Researcher: What is the target?

Modeller: RsfS, the bacterial ribosomal silencing factor. The site combines hydrophobic side chains from its strands and helices with neighbouring loops and several charged residues. The structures and binding effects are all computed, not measured, and may be mistaken.

Researcher: The target sequence is MHCLTTEKSHLAINSKERVQSCIDACHSRNALDVVALDISGLTTIADYFIICSGTSEIQMRAVAEAVEDVFDKEKLPCRREGTGKWLLVDGGDVIIHIFHEDTRRFYELEKLWADAKVMGD

The starting 91-residue minibinder is SSEKKEEEEFIEKMADKLEKAAEKGDVKELKKLLKELENNPKFSARFFILLLTRFLRRLRKYGGKVREEYYEVMEEFLEDMKEKKEKEEKQ

Structure prediction before any mutation:
Amino acid sequence: MHCLTTEKSHLAINSKERVQSCIDACHSRNALDVVALDISGLTTIADYFIICSGTSEIQMRAVAEAVEDVFDKEKLPCRREGTGKWLLVDGGDVIIHIFHEDTRRFYELEKLWADAKVMGD
Amino acid sequence: SSEKKEEEEFIEKMADKLEKAAEKGDVKELKKLLKELENNPKFSARFFILLLTRFLRRLRKYGGKVREEYYEVMEEFLEDMKEKKEKEEKQ
Repeated sequence: MHCLTTEKSHLAINSKERVQSCIDACHSRNALDVVALDISGLTTIADYFIICSGTSEIQMRAVAEAVEDVFDKEKLPCRREGTGKWLLVDGGDVIIHIFHEDTRRFYELEKLWADAKVMGD
Repeated sequence: SSEKKEEEEFIEKMADKLEKAAEKGDVKELKKLLKELENNPKFSARFFILLLTRFLRRLRKYGGKVREEYYEVMEEFLEDMKEKKEKEEKQ
């Protein structure tokens, strides 16, 4: 009982702290327009989205690598998917979308989830 | 709300169709489904990101060859959407 309660509290706190660490990782590689959204309760796919962009495929991969390091340091699994126009780092309850800036500018990020809480703003 | 529930159900249904096309290696069906999506009045950036996330998760079951083919199709689709939006904004 006590161990289970502690683990659930730890996982919940780590998820929010992990989102901030992922935001910081994105910024460390100069990702553009970093937006983090709390989408828990709005969809079943994840609890948090982080959406950002890069100016080149090389920079996008560098951003993905920095985000993957956050998960690796916490010994948590994640998976990279996508192409040179769009990359996804899927950590389960936290998902990071990395767009090429040419693709990104046609999406209005502040309107993606009008009823979601923007984090890190 | 019932609108968000309907969106989730539609996204799951579309993701199922995309996965079935991927399972069969049916690139023509994948392109057809994406064109139907593009013309759907409910299509939005939010819808697309949710769908693409679910689709990419489902693609993990398949080998790299299948994934590369569908990444290429999706990249082409993204470029088409960008070109359409550029034309709309200039007019």

Indicate whether R46→P + R54→L + R60→Y in the binder raises, lowers or preserves binding.

Modeller: It raises predicted binding, and this mutant becomes the reference. On the binder's third helix, P46 exchanges a salt bridge to target D115 for contacts with Y107 and L109, while L54 drops a hydrogen bond to T44 but stays against I45. In the following loop, Y60 gives up salt bridges to E81 and D90 and still touches R79. Nonpolar packing may compensate, but no single mutation can take the credit.

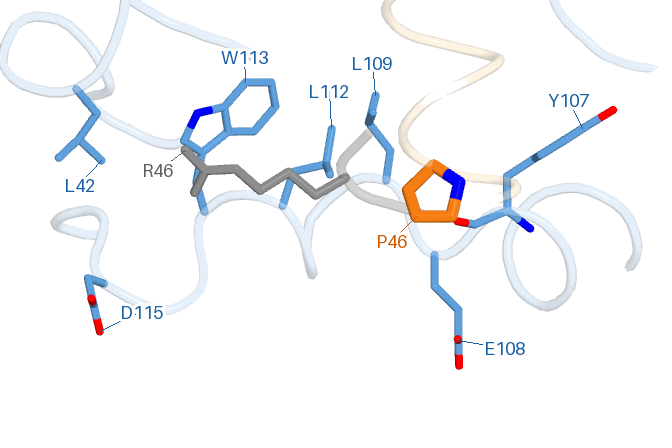
R46→P near target Y107, L109, L112 and D115, with the old side chain gray, the new one orange and target residues blue. The close-ups each come from a single predicted structure, whose polar contacts are dashed; a bond that most other predictions lack is treated as absent in the text.

Researcher: Is K4→L + L50→K expected to keep, gain or lose binding?

Modeller: It is likely to lose binding. In the first helix, L4 touches target L42 but loses lysine's hydrogen bond to the L112 backbone. On the third, K50 keeps only I45 from leucine's contacts with I45, F49, L112 and W113. A charge probably suits that greasy patch poorly.

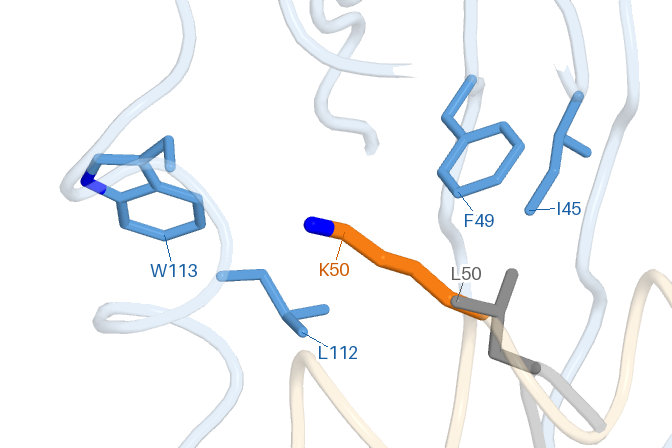
L50→K with target I45, F49, L112 and W113.

Researcher: After K4→I + Y60→R + K82→I, does the binder bind more or less avidly?

Modeller: Apparently neither; predicted binding is about the same, so the reference stays. I4 trades the backbone hydrogen bond for target L42, and I82, on the fourth helix, lies against F106 and Y107. R60 regains its salt bridges to E81 and D90, though nearby target R79 may repel it.

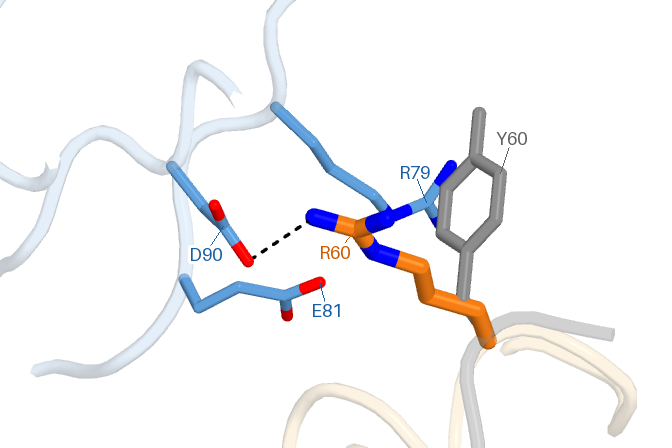
Y60→R with target R79, E81 and D90.

Researcher: Would P46→I + L56→F hurt how the binder sticks?

Modeller: Yes, it's predicted to hurt badly. I46 leaves target Y107 and L109 for F49, and F56 adds L88 to its contacts with E81 and W86. The binder shifts, pulling its A45 and I49 off Y107. The larger side chains may not fit the earlier arrangement.

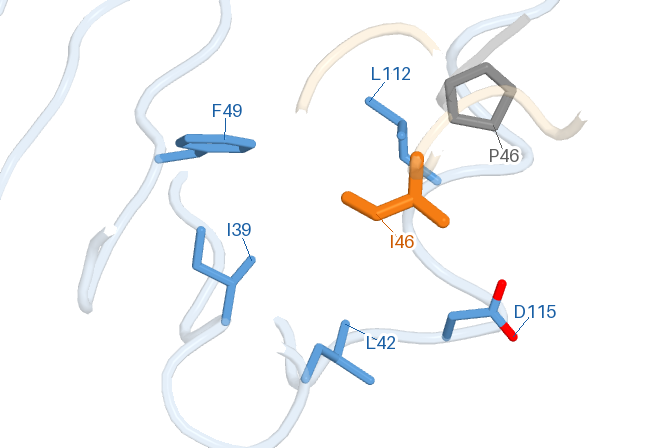
P46→I with target L42, F49 and L112, the old binder laid onto the new pose.

Researcher: Does A45→P + P46→K + E75→K raise, lower or preserve binding?

Modeller: It lowers it in the prediction. P45 only grazes target L112, whereas alanine lies against F106 and Y107. K46 reaches W113 but also leaves Y107, along with L109. Position 75 hardly meets the target either way, so the lost packing is the likelier cause.

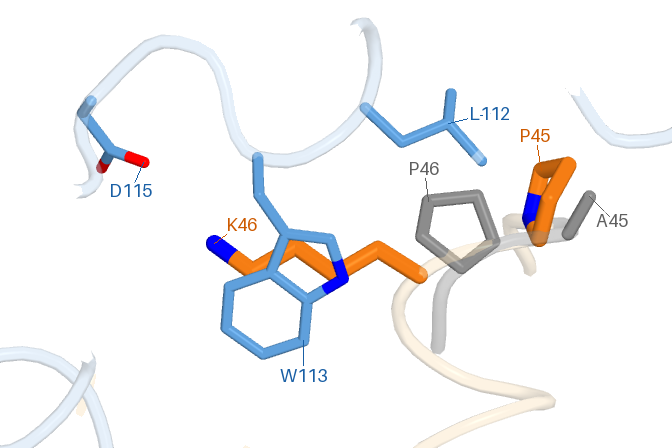
P46→K and A45→P with target L112, W113 and D115, the old binder laid onto the new pose.

Researcher: Should A45→P + Y60→R + K82→L keep, gain or lose binding?

Modeller: It is likely to keep it, leaving the reference unchanged. This time P45 holds on to target F106 and Y107, so proline there need not be harmful. L82 moves from D102 to F106, and R60 again pairs with E81 and D90 without an evident net benefit.

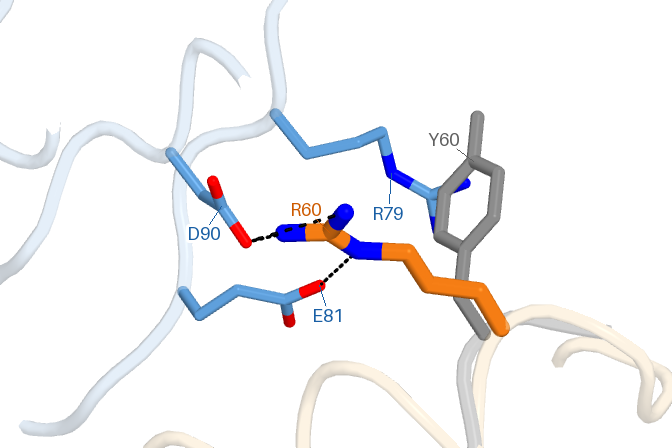
Y60→R beside target R79, E81 and D90.

Researcher: After I49→H + K82→R, is binding more or less avid?

Modeller: Much less avid, the prediction suggests. Binder I49 sits among target W86, F99, Y107 and L109. Histidine keeps only L109 and adds W113, R82 touches F106, and the binder shifts. A polar ring is probably a poor match for such hydrophobic surroundings.

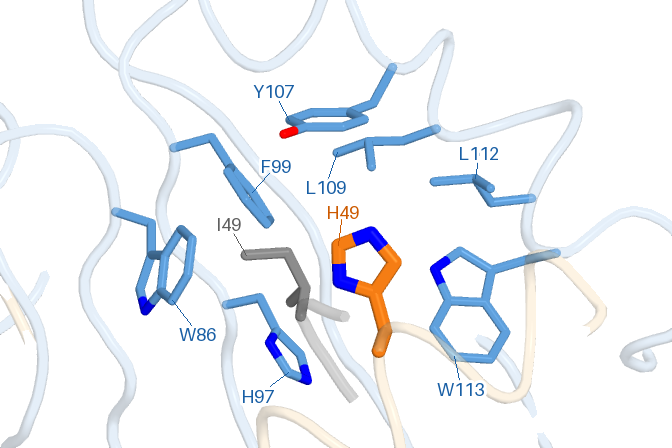
I49→H with target W86, F99, Y107, L109 and W113.

Researcher: Would A45→V + L78→M hurt?

Modeller: Yes, it's predicted to hurt. V45 keeps target F106 and Y107, and M78, on the fourth helix, adds W86 to Y107. Elsewhere, though, binder P46 loses Y107, I49 loses F99 and T53 loses L88. The new shapes may loosen their neighbours' fit.

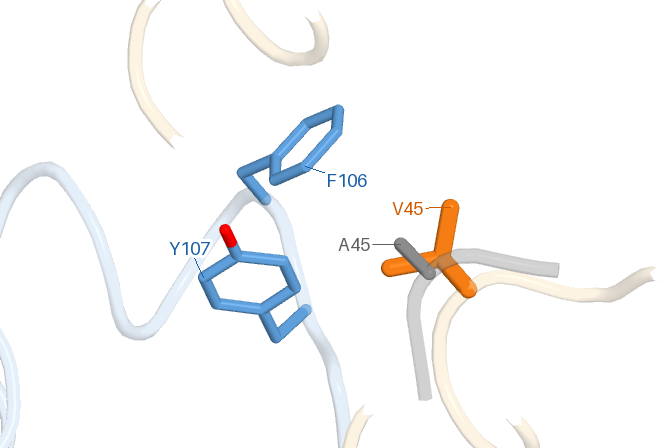
A45→V with target F106 and Y107.

Researcher: Indicate whether E8→D + T53→I + Y71→F raises, lowers or preserves binding.

Modeller: It raises predicted binding greatly, making this the new reference. The shorter D8 hydrogen-bonds to target T43 as well as T44. I53 exchanges L88 for F49 while keeping I95, and F71, on the fourth helix, exchanges T83 for W86. The binder shifts, bringing its K4 against the S40–T44 loop. Removing two hydroxyls plausibly suits these hydrophobic partners, though the three effects cannot be separated.

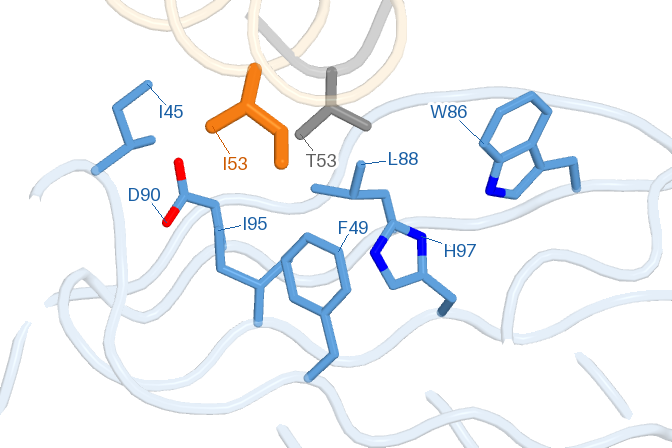
T53→I with target F49, L88 and I95.

Researcher: Is L50→Q + F71→M + E72→K expected to keep, gain or lose binding?

Modeller: It is likely to lose a great deal. Q50 stays against target I45 and W113 and hydrogen-bonds to T43, but binder D8 loses its own bond to T43, and K4 its bond to S40. M71 keeps G82 and W86, while K72 lets go of T83. Glutamine may be disturbing the first helix's hold on the loop.

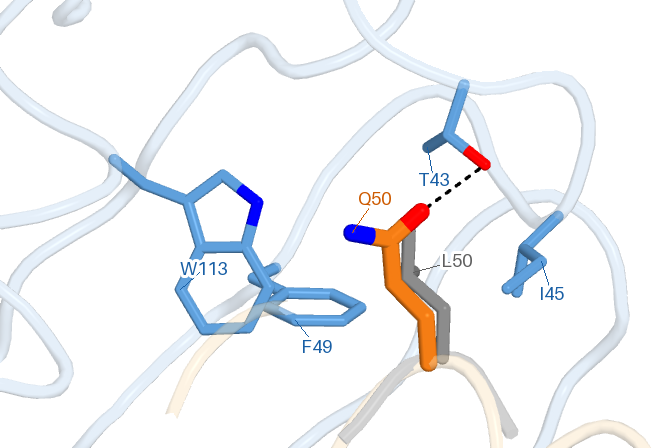
L50→Q with target T43, I45 and W113.

Researcher: After K4→L + D8→L + I53→L, does it bind more or less avidly?

Modeller: Far less avidly, as modelled. Leucine side chains cannot hydrogen-bond, so the links from positions 4 and 8 to target S40, T43 and T44 disappear. L4 moves to W113, L53 adds L88, and the binder shifts. Losing both loop attachments at once may be costly.

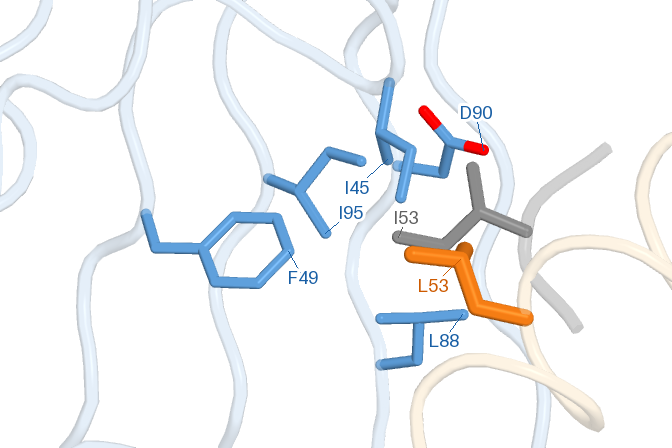
I53→L with target F49, L88 and I95.

Researcher: Would K4→Q + I53→L + L54→D hurt?

Modeller: Yes, it's predicted to hurt severely. Q4 bonds to the target backbone at L42 instead of S40, and L53 adds I45 and L88. D54 loses leucine's contact with I45, and an acid is a poor partner for that side chain. Still, I53→L has now appeared in two large losses and may contribute.

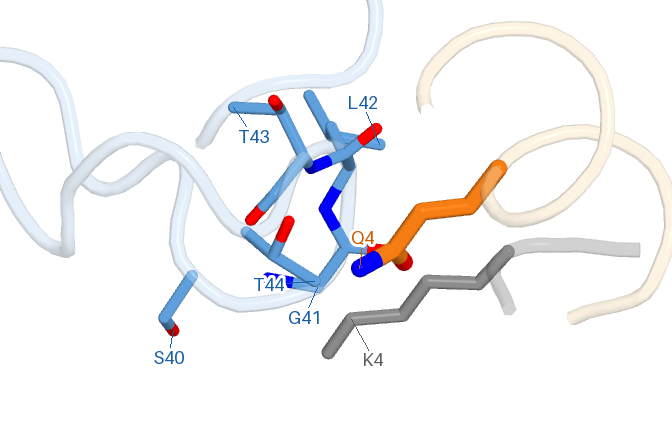
K4→Q with the target loop from S40 to T44.

Researcher: Does R67→D + E75→I + K82→E raise, lower or preserve binding?

Modeller: It sharply lowers predicted binding. On the fourth helix, the charge reversals remove salt bridges from binder R67 to target E81 and from K82 to E108. I75 keeps W86 but loses a backbone hydrogen bond to Y107. Placing acids near target acids probably explains much of the loss.

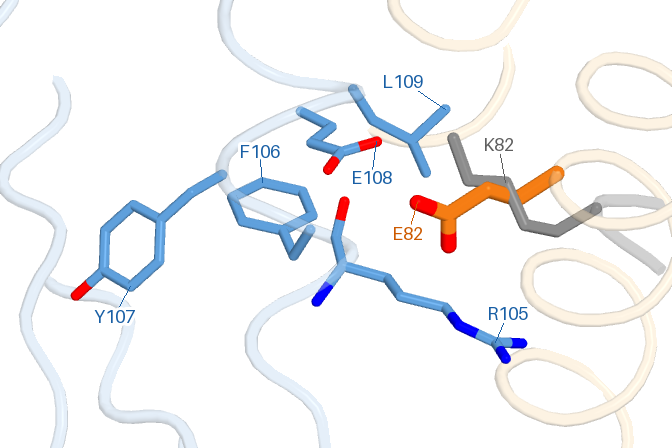
K82→E with target F106, Y107 and E108.

Researcher: Should E68→P + F71→L + E83→M keep, gain or lose binding?

Modeller: It is likely to lose heavily, although no reliable bound arrangement emerges. The original residues touch target T83, G82, W86 and F106, but the new contacts are unknown. Proline could disrupt the fourth helix, which remains a guess.

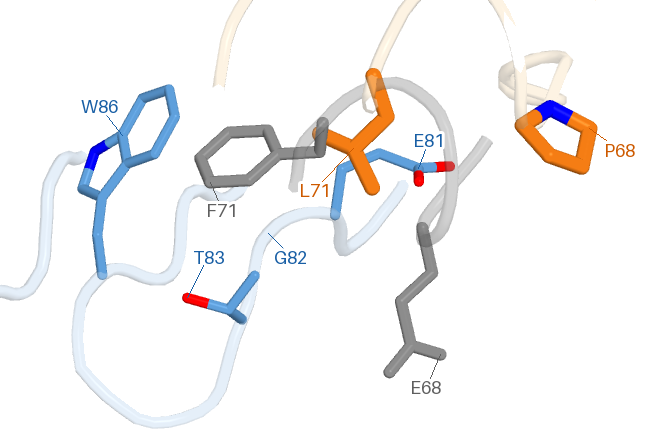
F71→L and E68→P with target G82, T83 and W86.

Researcher: After L54→F + L78→M, is binding more or less avid?

Modeller: Far less avid, by prediction. F54 still meets target I45, but M78 loses W86 and keeps only Y107. The binder shifts, and its I11 leaves I45. The ring may crowd that spot, though L78→M also features in an earlier loss.

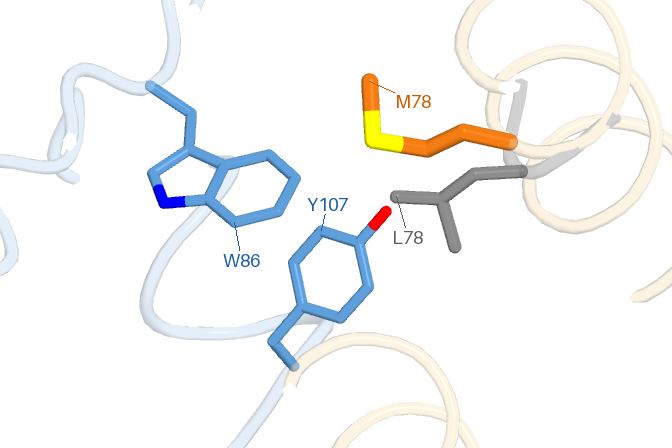
L78→M with target W86 and Y107, the old binder laid onto the new pose.

Researcher: Would F71→L + E75→W hurt?

Modeller: Yes, it's predicted to hurt a lot. L71 comes away from target G82 and W86 and only brushes E81. W75 picks up G82 and T83 and keeps W86, but loses the backbone hydrogen bond to Y107. Its ring apparently cannot stand in for the one removed at 71.

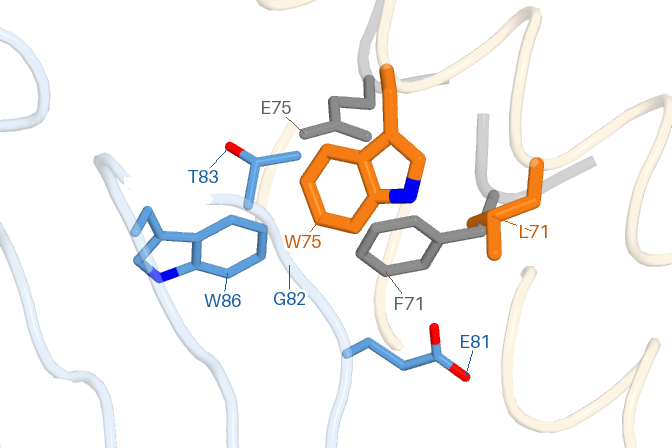
E75→W and F71→L with target G82, T83 and W86, the old binder laid onto the new pose.

Researcher: Indicate whether P46→R + E79→V raises, lowers or preserves binding.

Modeller: It raises predicted binding, and this mutant becomes the reference. R46 keeps target W113, hydrogen-bonds to the L112 backbone and restores the D115 salt bridge. V79 adds Y107 to its F106 contact, a natural setting for a nonpolar side chain. Arginine's return suggests proline may not be what helps in the first mutant.

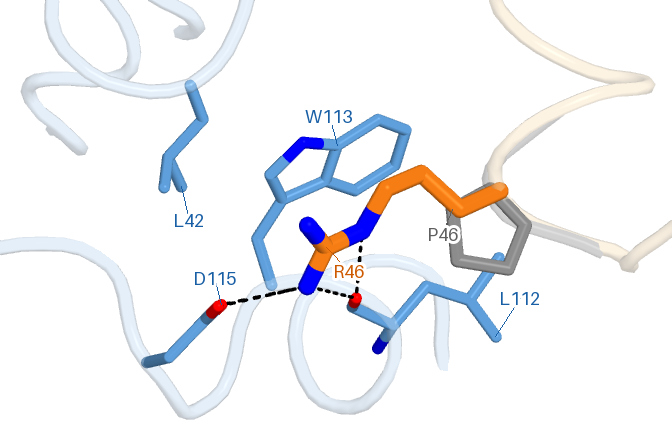
P46→R with target L112, W113 and D115.

Researcher: Is L54→I + E68→L + F71→M expected to keep, gain or lose binding?

Modeller: It is likely to lose substantially. I54 keeps target I45, L68 only skims G82 and T83, and M71 keeps G82 and W86 while adding T83. Binder E75 switches its hydrogen bond from Y107 to T83. These modest contact changes do not explain so large a drop.

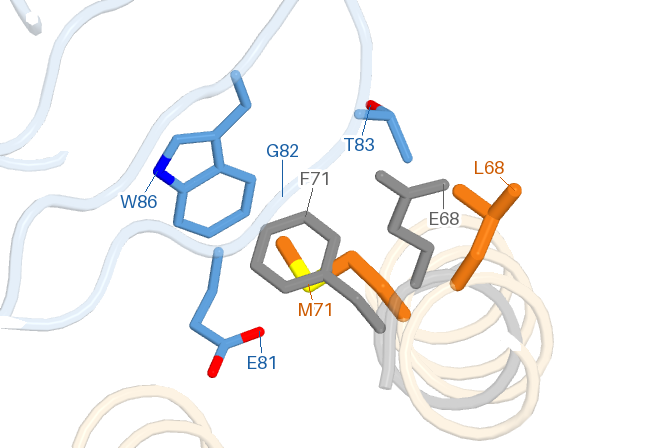
F71→M and E68→L with target G82, T83 and W86.

Researcher: After D8→A + E75→L + V79→S, does it bind more or less avidly?

Modeller: Apparently neither; predicted binding looks about the same, so the reference stands. A8 loses the hydrogen bonds to target T43 and T44. L75 and S79 both lose Y107, keeping W86 and F106 respectively. The contacts do not explain this tolerance, but those lost links seem dispensable here.

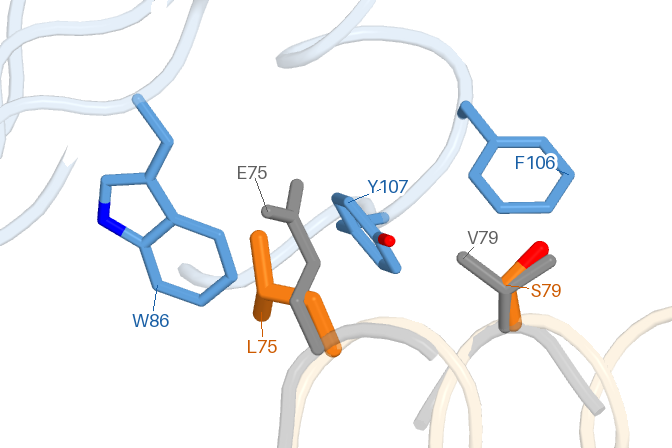
E75→L and V79→S with target W86, F106 and Y107.

Researcher: Which design is best overall, and what does this target want?

Modeller: The last reference, predicted to bind far better than the start, with a confidently modelled interface. It carries E8→D + T53→I + R54→L + R60→Y + Y71→F + E79→V, with R46 restored. Its sequence is SSEKKEEDEFIEKMADKLEKAAEKGDVKELKKLLKELENNPKFSARFFILLLILFLRRLYKYGGKVREEYFEVMEEFLVDMKEKKEKEEKQ

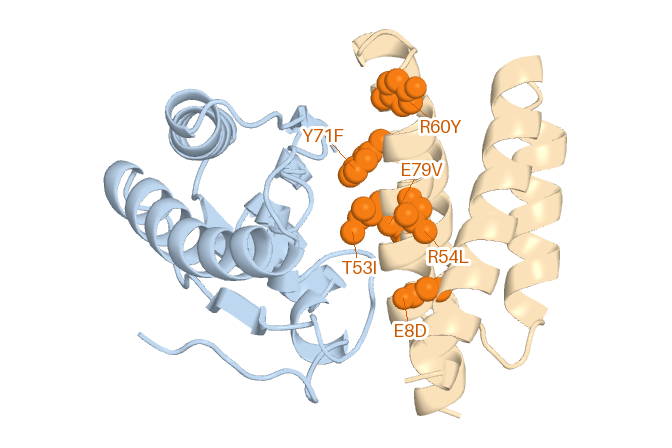
The final complex, with the target pale blue, the binder pale orange and side chains that differ from the start as orange spheres.

Modeller: The predictions favor a hydrophobic centre, with binder I49, L50, I53 and L54 covering target I45, F49, I95, L109 and W113. On the fourth helix they favor F71 and L78 against W86, with V79 beside F106 and Y107. Every mutant replacing F71 or L78 scores as a predicted loss, though always alongside other mutations.

Around that centre they favor positive side chains facing target acids: binder R46 to D115, R57 to D90, R67 to E81 and K82 to E108. Binder K4 and D8 hydrogen-bond to the S40–T44 loop, although alanine is tolerated at 8 in one combination. Position 60 accepts tyrosine or arginine in the mutants tried.

They disfavor polar or charged residues at 49, 50 and 54, acids at 67 and 82 together, and leucines at both 4 and 8. Even hydrophobic swaps at 53, 54, 71 and 78 accompany predicted losses, so shape seems to matter as much as greasiness.